Client: The target is a DUF2190 family protein from Pseudomonadaceae, possibly a single domain of it: MSAQASKTREGEVLPIVSPGASRGKSALIQGTAFTSDVIQGEALYIFCQSLIHLAEGNTVSDTDAPIDARGGCYLNANRGRQVSVKLLAGEEPATVWIHEVR

The starting binder is a nanobody, numbered sequentially along its chain: QVQLQESGGGLVQAGGSLRLSCAAAGRLPSNALLGWFRQAPGKEREFVGTMPLRDGKTYYADSVKGRFIISRDNAKNTVYLQMNSLKPEDTAVYYCAAIPIDRVRGELKIYWGQGTQVTVSS

Co-folded model of the target and the binder:
Amino acid sequence: MSAQASKTREGEVLPIVSPGASRGKSALIQGTAFTSDVIQGEALYIFCQSLIHLAEGNTVSDTDAPIDARGGCYLNANRGRQVSVKLLAGEEPATVWIHEVR
Amino acid sequence: QVQLQESGGGLVQAGGSLRLSCAAAGRLPSNALLGWFRQAPGKEREFVGTMPLRDGKTYYADSVKGRFIISRDNAKNTVYLQMNSLKPEDTAVYYCAAIPIDRVRGELKIYWGQGTQVTVSS
């Protein structure tokens, strides 16, 4: 896994995660969407060096929430569902990692 | 909880300028985004631009890049959308949005303002 490695900074919570099972990894480019594997837990850890739109389900559009996962983020998730992501307009290509959290 | 109040909409001739304001009440976490969306009649809501609170960089949809500028006044807890070189295609209800996702406990919830109408006449 080549996610942006966590680093220690005094007084700041790091996005260091002991991630559970991967639910997806994709090199995102403008105009394309990626849909995760089916979620088997209740929370995801998501990391991407570019801003992304994220939606529950197998589709995502520019109307969906943009999120800042550049330091990693945790999202509640629903077992049996998927999440879909795409770059915000103008963002550079970047890899997204989606993992369950134990 | 965040509450958002837009203002500054109105009627403007093509080529003109207009500045929208969004006053935010409440606390936002450091990884939150402030953003603008718009919805023209009969169309889906469309992303306009966003500003992460973390670093204050601005990102724009291709259709508005170079014409619209997002800025923030921390002293007034207000975010702005400066709209220049307006076209009839920019006619829409404009919505301010806040997307507060923290790094410890994620809950994806968008807070929307009430919307403000912008009409660009040819």
């Amino acid at each position: 896994m080549s996610a942006q490695a966590s680093k220690t900074r005094e007084g700041e919570v790091l996005p260091i995660v002991s991630p559970g099972a991967s639910r997806g990894k994709s090199a995102l480019i403008q105009g394309t969407a990626f849909t995760s594997d089916v979620i088997q837990g209740e929370a995801l850890y998501i990391f991407c060096q570019s801003l992304i739109h994220l939606a529950e389900g197998n589709t995502v559009s520019d109307t969906d929430a943009p999120i800042d996962a550049r330091g990693g983020c945790y999202l509640n998730a629903n077992r049996g569902r998927q999440v879909s992501v795409k770059l915000l307009a103008g963002e550079e290509p970047a890899t997204v990692w989606i993992h369950e959290v134990r | 909880q965040v509450q958002l109040q837009e203002s500054g909409g109105g009627l403007v001739q093509a080529g003109g300028s207009l500045r929208l304001s969004c006053a935010a009440a409440g606390r936002l976490p450091s990884n939150a985004l402030l953003g603008w969306f718009r919805q023209a009649p009969g169309k889906e809501r469309e992303f306009v631009g966003t500003m992460p609170l973390r670093d204050g960089k601005t990102y724009y949809a291709d259709s508005v890049k170079g014409r619209f500028i997002i800025s923030r006044d921390n002293a007034k807890n207000t975010v702005y959308l400066q709209m220049n070189s307006l076209k009839p295609e920019d006619t829409a209800v404009y919505y301010c949005a806040a997307i507060p996702i923290d790094r410890v406990r994620g809950e994806l919830k968008i807070y929307w303002g009430q919307g403000t109408q912008v009409t660009v006449s040819s």

What is the site like?

Consultant: The target offers a loop bearing Ala65, Pro66, Ile67, Asp68 and Arg70, a strand running from Cys73 to Asn76, and further loop residues including Leu51, Leu88 and Glu91. The nanobody meets it with all three CDRs and some framework. Every structure and outcome here is a computer prediction, not a measurement.

Client: Should tryptophan in place of Gly106, in CDR3, count as a downgrade from the starting design?

Consultant: No, it is predicted to be a lateral move. Glycine offers just a backbone hydrogen bond to the target's Asn76. Tryptophan keeps it and lies against target residues Ala43, Tyr74, Leu75 and Val101, while binder Arg105 also bonds to Asn76 through its backbone. These additions bring no clear gain, and the starting design remains the incumbent, our best so far.

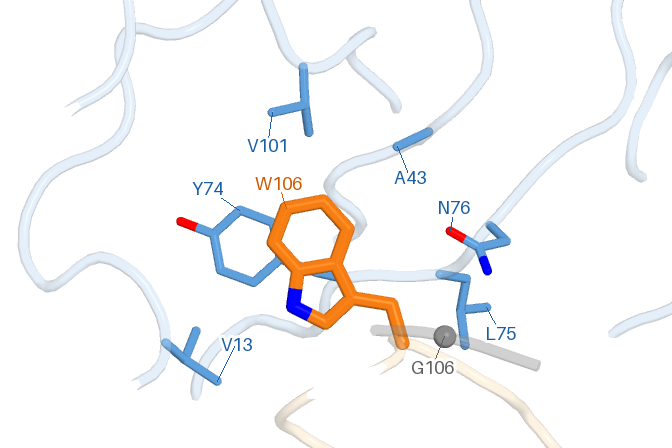
Tryptophan in place of Gly106 near target Ala43, Tyr74, Leu75, Asn76 and Val101, with the old residue gray, the new orange and the target blue. Here and below, any dashes link polar atoms that lie close in one sampled model; the description keeps to bonds found in a majority of the models.

Client: How does arginine in place of Tyr59, in CDR2, alter the interaction?

Consultant: The predicted interaction is enhanced. Both side chains rest against the target's Leu51 and Glu91, but arginine adds a salt bridge to Glu91. That probably outweighs its nearness to the target's positive Arg70 and the loosening of binder Pro52 from Leu51. This variant becomes the incumbent.

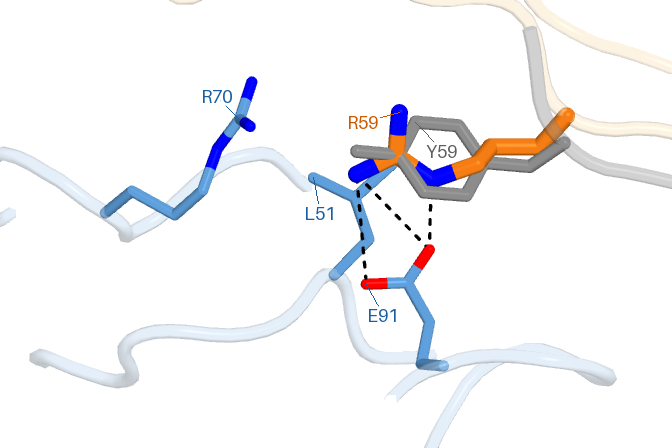
Arginine in place of Tyr59, with target Leu51, Arg70 and Glu91.

Client: Would tyrosine in place of Arg105, in CDR3, be a step backward?

Consultant: No, the prediction is more like standing still. Arginine lies against the target's Ala43 and Tyr74, whereas tyrosine only grazes its Ala3 and Tyr74. Binder Arg103 gains a hydrogen bond to the backbone of target Gly71, which may compensate. Arg105 stays.

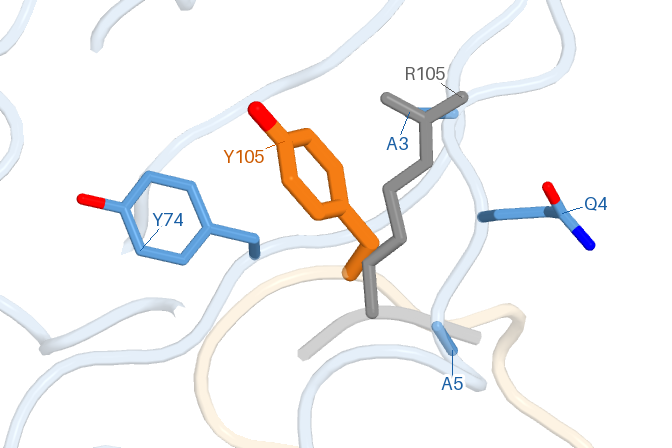
Tyrosine in place of Arg105 near target Ala3, Gln4, Ala5 and Tyr74, with the old binder overlaid on the new pose.

Client: What does glutamine in place of Asp55, in CDR2, do to affinity?

Consultant: It lowers predicted affinity sharply. Aspartate forms a salt bridge with the target's Arg70, which neutral glutamine cannot. The variant has no reliable modelled placement, so its contacts are unknown, but that charge pair plausibly anchors the loop. Asp55 is kept.

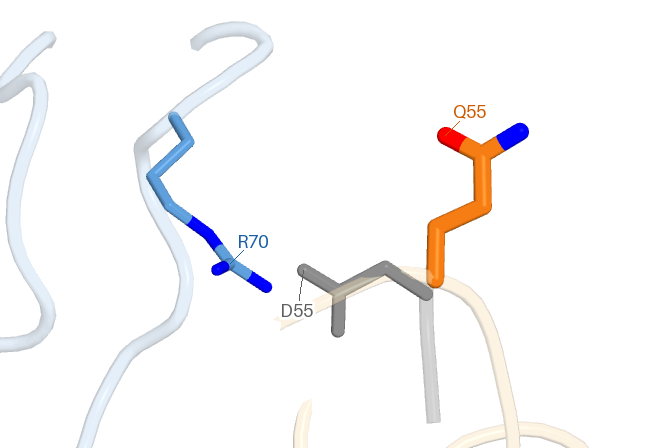
Glutamine in place of Asp55, with target Arg70.

Client: Does leucine in place of Pro52, also in CDR2, raise, lower or preserve binding?

Consultant: It lowers predicted binding greatly, leaving the docking uncertain. Proline only brushes the target's Leu51, Asp68 and Arg70, so lost contacts hardly explain this. Its compact, rigid ring may shape CDR2 or fit where a longer side chain cannot. Proline stays.

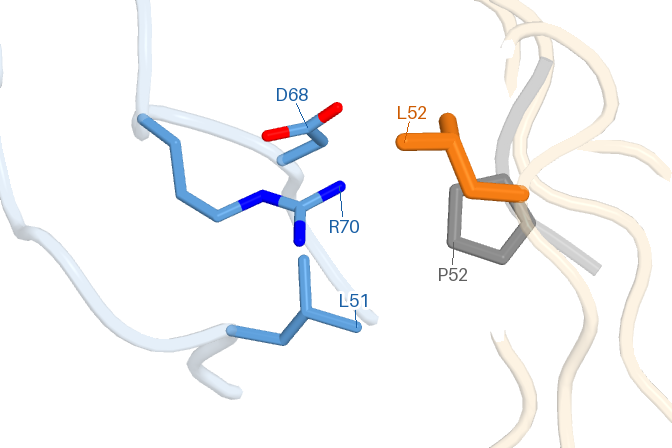
Leucine in place of Pro52, with target Leu51, Asp68 and Arg70.

Client: Is asparagine in place of Arg54, in the same loop, a downgrade from the incumbent?

Consultant: Yes, a predicted downgrade. Arginine makes a salt bridge with the target's Asp68, though it sits near the like-charged Arg70. Asparagine hydrogen-bonds to both, and binder Arg103 bonds to the target's Gly71 backbone. Those bonds apparently cannot replace a positive charge near Asp68, and the change is dropped.

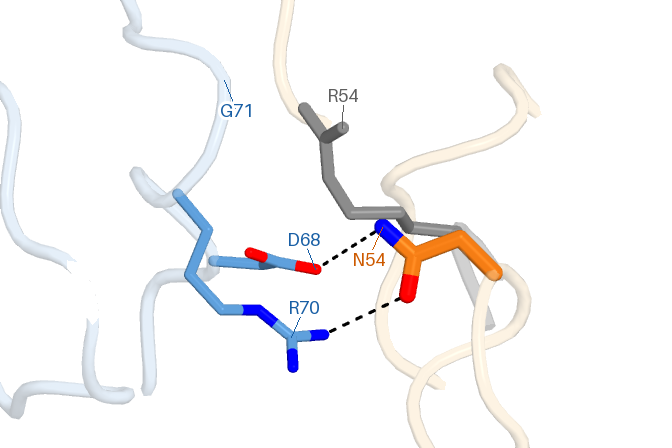
Asparagine in place of Arg54, with target Asp68, Arg70 and Gly71.

Client: How is the interaction affected by alanine in place of Ile99, in CDR3?

Consultant: It is diminished in the prediction. Isoleucine presses against the target's Pro66, which alanine scarcely reaches. Covering that nonpolar ring probably takes more than a methyl group, so Ile99 remains.

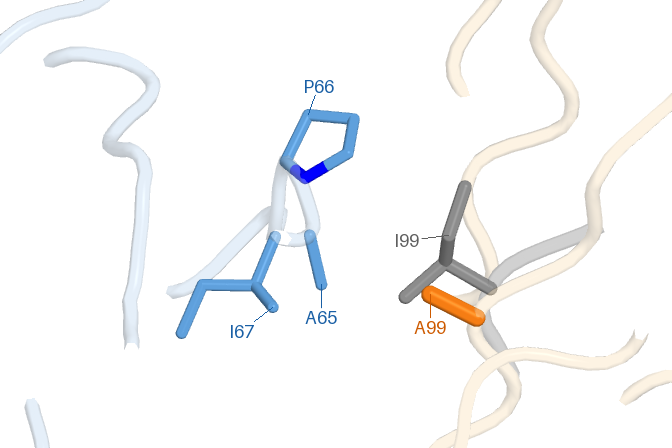
Alanine in place of Ile99, with target Ala65, Pro66 and Ile67.

Client: Would phenylalanine in place of Leu108, further along CDR3, set the binder back?

Consultant: No, predicted binding holds level. Leucine touches the target's Ala65 and Ile67, and phenylalanine touches those plus Leu75. There seems to be room for the ring but little reward for it. The incumbent stands.

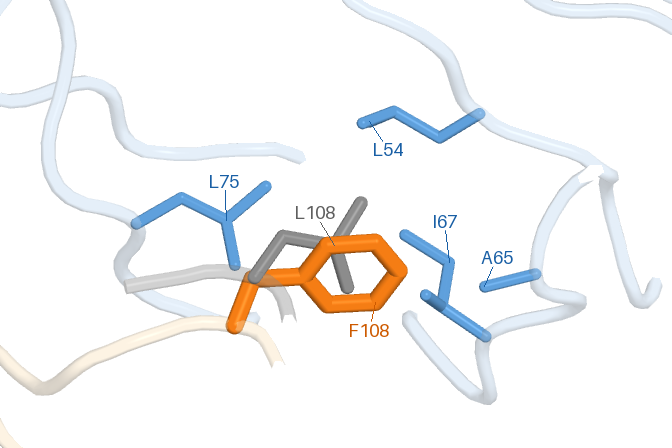
Phenylalanine in place of Leu108, with target Leu54, Ala65, Ile67 and Leu75.

Client: How does glutamate in place of Arg54 change affinity?

Consultant: It probably lowers it, according to the prediction. The salt bridge to the target's Asp68 gives way to a glancing contact, and binder Ile101 slips off target Leu75. Setting one carboxylate near another is the likely problem. Arginine stays.

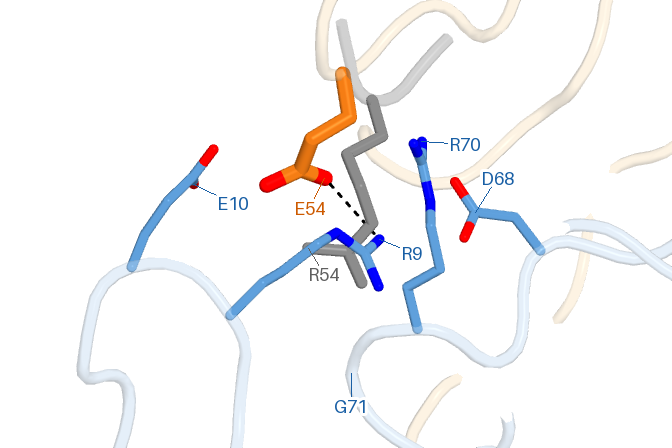
Glutamate in place of Arg54, with target Arg9, Glu10, Asp68, Arg70 and Gly71.

Client: And does lysine in place of Arg54 raise, lower or preserve binding?

Consultant: It preserves predicted binding. Like glutamate, lysine only skims the target's Asp68, and binder Ile101 again loses target Leu75, so neither loss explains glutamate's result. Taken together, the variants here suggest that positive charge matters more than a particular salt bridge. With nothing gained, the incumbent keeps arginine.

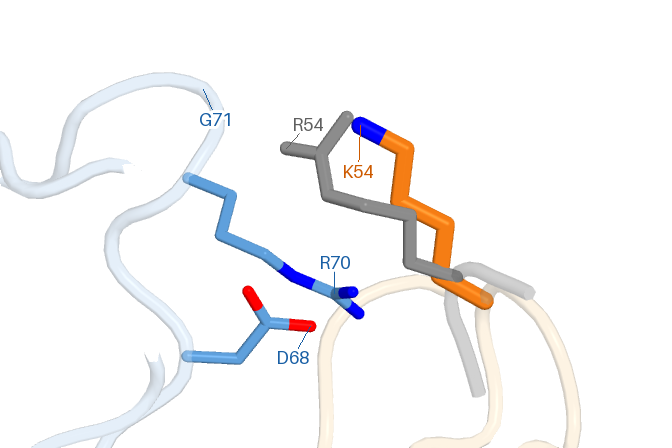
Lysine in place of Arg54, with target Asp68, Arg70 and Gly71.

Client: Should aspartate in place of Leu108 be considered a downgrade?

Consultant: No, the modelled move is sideways. Aspartate trades leucine's contacts with target Ala65 and Ile67 for a hydrogen bond to target Asn76, while binder Gly106 loses its own bond there. The binder's Phe37 shifts from Pro66 to Ala65 on the target, its Phe47 meets Pro66, and its Arg59 reaches Leu88. Position 108 seems permissive, perhaps because the interface can readjust. Leucine is retained.

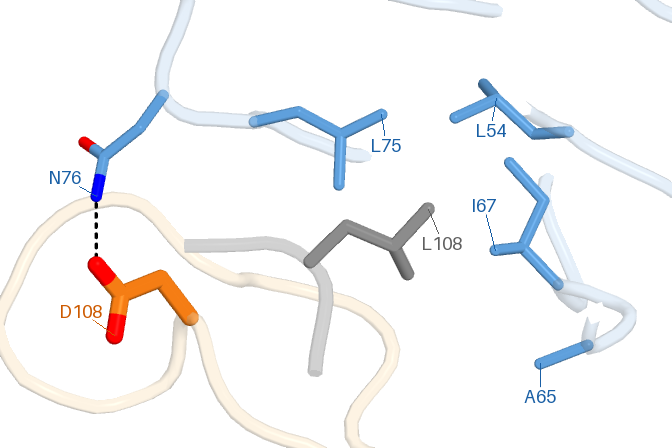
Aspartate in place of Leu108, with target Leu54, Ala65, Ile67, Leu75 and Asn76.

Client: What does glutamine in place of Pro52 do to the interaction?

Consultant: The predicted interaction is severely diminished, with no dependable binding arrangement. Proline's light contacts with target Leu51, Asp68 and Arg70 seem too little to account for it. Since polar glutamine and nonpolar leucine fare alike, proline's size or backbone restraint is the likelier explanation. Pro52 stays.

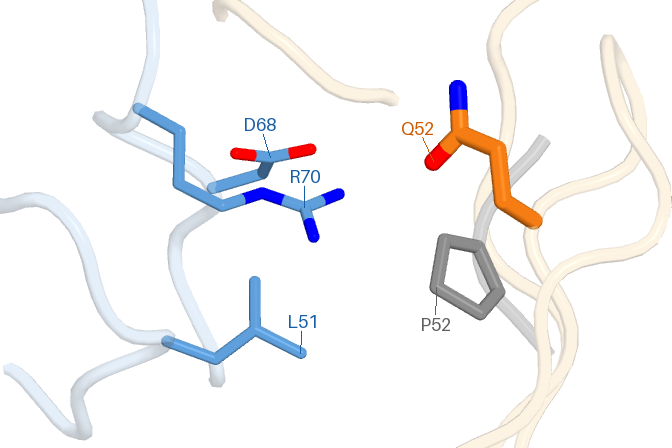
Glutamine in place of Pro52, with target Leu51, Asp68 and Arg70.

Client: Would tryptophan in place of Gly106 be a step backward now that the incumbent carries Arg59?

Consultant: No, it is a predicted step forward. As before, the backbone bond to target Asn76 survives, binder Arg105 adds another, and the ring covers target Ala43, Tyr74, Leu75 and Val101. This time it also reaches the target's Pro15 and Val17. Burying more nonpolar surface may make the difference, though the contacts don't show how Arg59 would bring that about. The new incumbent has both Arg59 and Trp106.

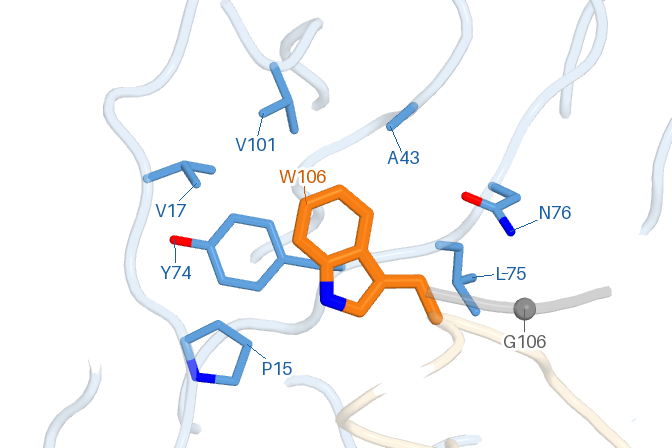
Tryptophan in place of Gly106, with target Pro15, Val17, Ala43, Tyr74, Leu75, Asn76 and Val101.

Client: How does methionine in place of Ile101, in CDR3, affect affinity?

Consultant: Modelled affinity falls. Both residues touch the target's Ile67, Cys73 and Leu75, so the contacts give no reason. Branched isoleucine may fit this hydrophobic patch more snugly than flexible methionine. Ile101 is kept.

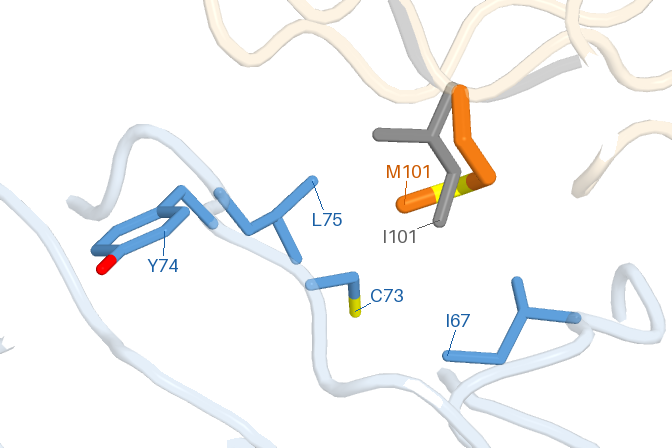
Methionine in place of Ile101, with target Ile67, Cys73, Tyr74 and Leu75.

Client: Does tryptophan in place of Pro100, next to it, raise, lower or preserve binding?

Consultant: It raises predicted binding substantially, although neither residue keeps steady contact with the target. Elsewhere, the binder's Arg54 settles against target Asp68, Arg59 against Leu88, and Trp106 against Arg102 instead of Val101. Binder Leu108 and Ile110 let go of target Ile67 and Ala65, respectively. These shifts don't obviously explain so large a gain, but replacing proline may let CDR3 take a more suitable shape. Trp100 joins the incumbent.

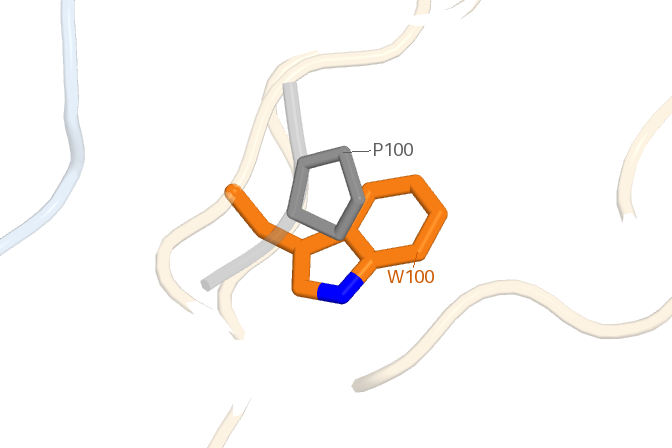
Tryptophan in place of Pro100, with no target residue close enough to be drawn.

Client: Is asparagine in place of Pro29, in CDR1, a downgrade?

Consultant: Yes, the prediction marks it down. Neither residue touches the target consistently, yet binder Trp106 returns from target Arg102 to Val101, and the binder's Arg54 and Arg59 lose their recent packing against Asp68 and Leu88. The effect looks indirect, perhaps through a looser CDR1. Pro29 stays.

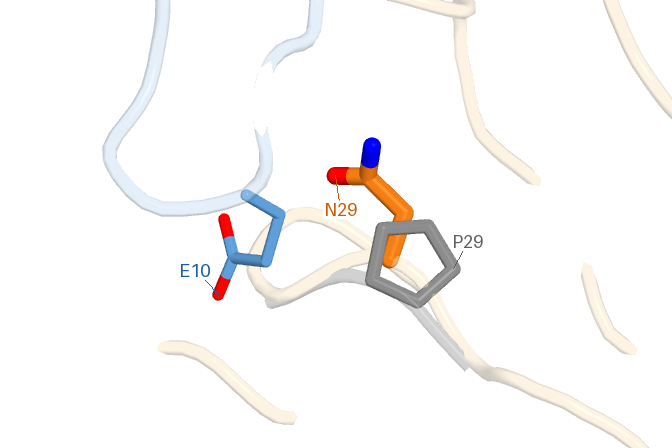
Asparagine in place of Pro29, with target Glu10.

Client: Which design is best overall?

Consultant: The one carrying Arg59, Trp100 and Trp106. It is predicted to bind far better than the start, with a confidently modelled interface. Its sequence is: QVQLQESGGGLVQAGGSLRLSCAAAGRLPSNALLGWFRQAPGKEREFVGTMPLRDGKTRYADSVKGRFIISRDNAKNTVYLQMNSLKPEDTAVYYCAAIWIDRVRWELKIYWGQGTQVTVSS

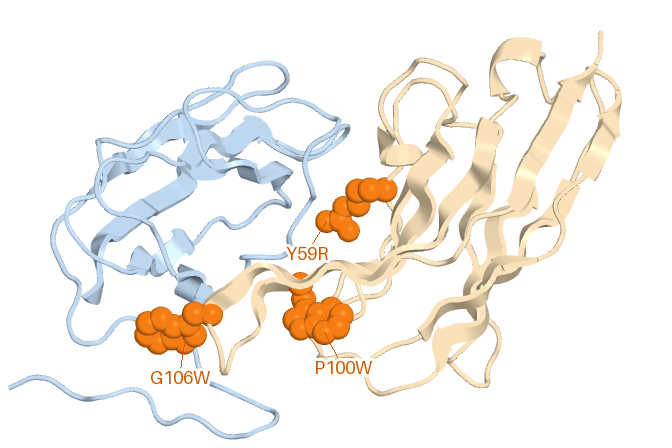
The final complex, with the target pale blue, the binder pale orange and the side chains that differ from the start as orange spheres.

Client: So what does this target want from a binder?

Consultant: The predictions favor complementary charges in CDR2: aspartate at 55 for the target's Arg70, arginine at 59 for its Glu91, and arginine or lysine at 54 near its Asp68. In CDR3 they favor hydrophobic cover, with isoleucine at 99 on target Pro66 and at 101 on target Ile67, Cys73 and Leu75. Tryptophan at 106 lies over the target's Tyr74 and Leu75 and keeps the backbone bond to Asn76, though its benefit appears only with Arg59 present. Binder Leu33 and the framework's Phe37, Glu44 and Phe47 also make contact, but no variant tests them.

Residues with little direct contact matter too, probably through loop shape: the predictions prefer proline at binder positions 29 and 52, and tryptophan at 100. Positions 105 and 108 accept the changes tried without benefit. Above all, the predictions argue against replacing Pro52 or neutralizing Asp55, and they also disfavor removing the positive charge at 54, shrinking Ile99, or exchanging Ile101 for methionine.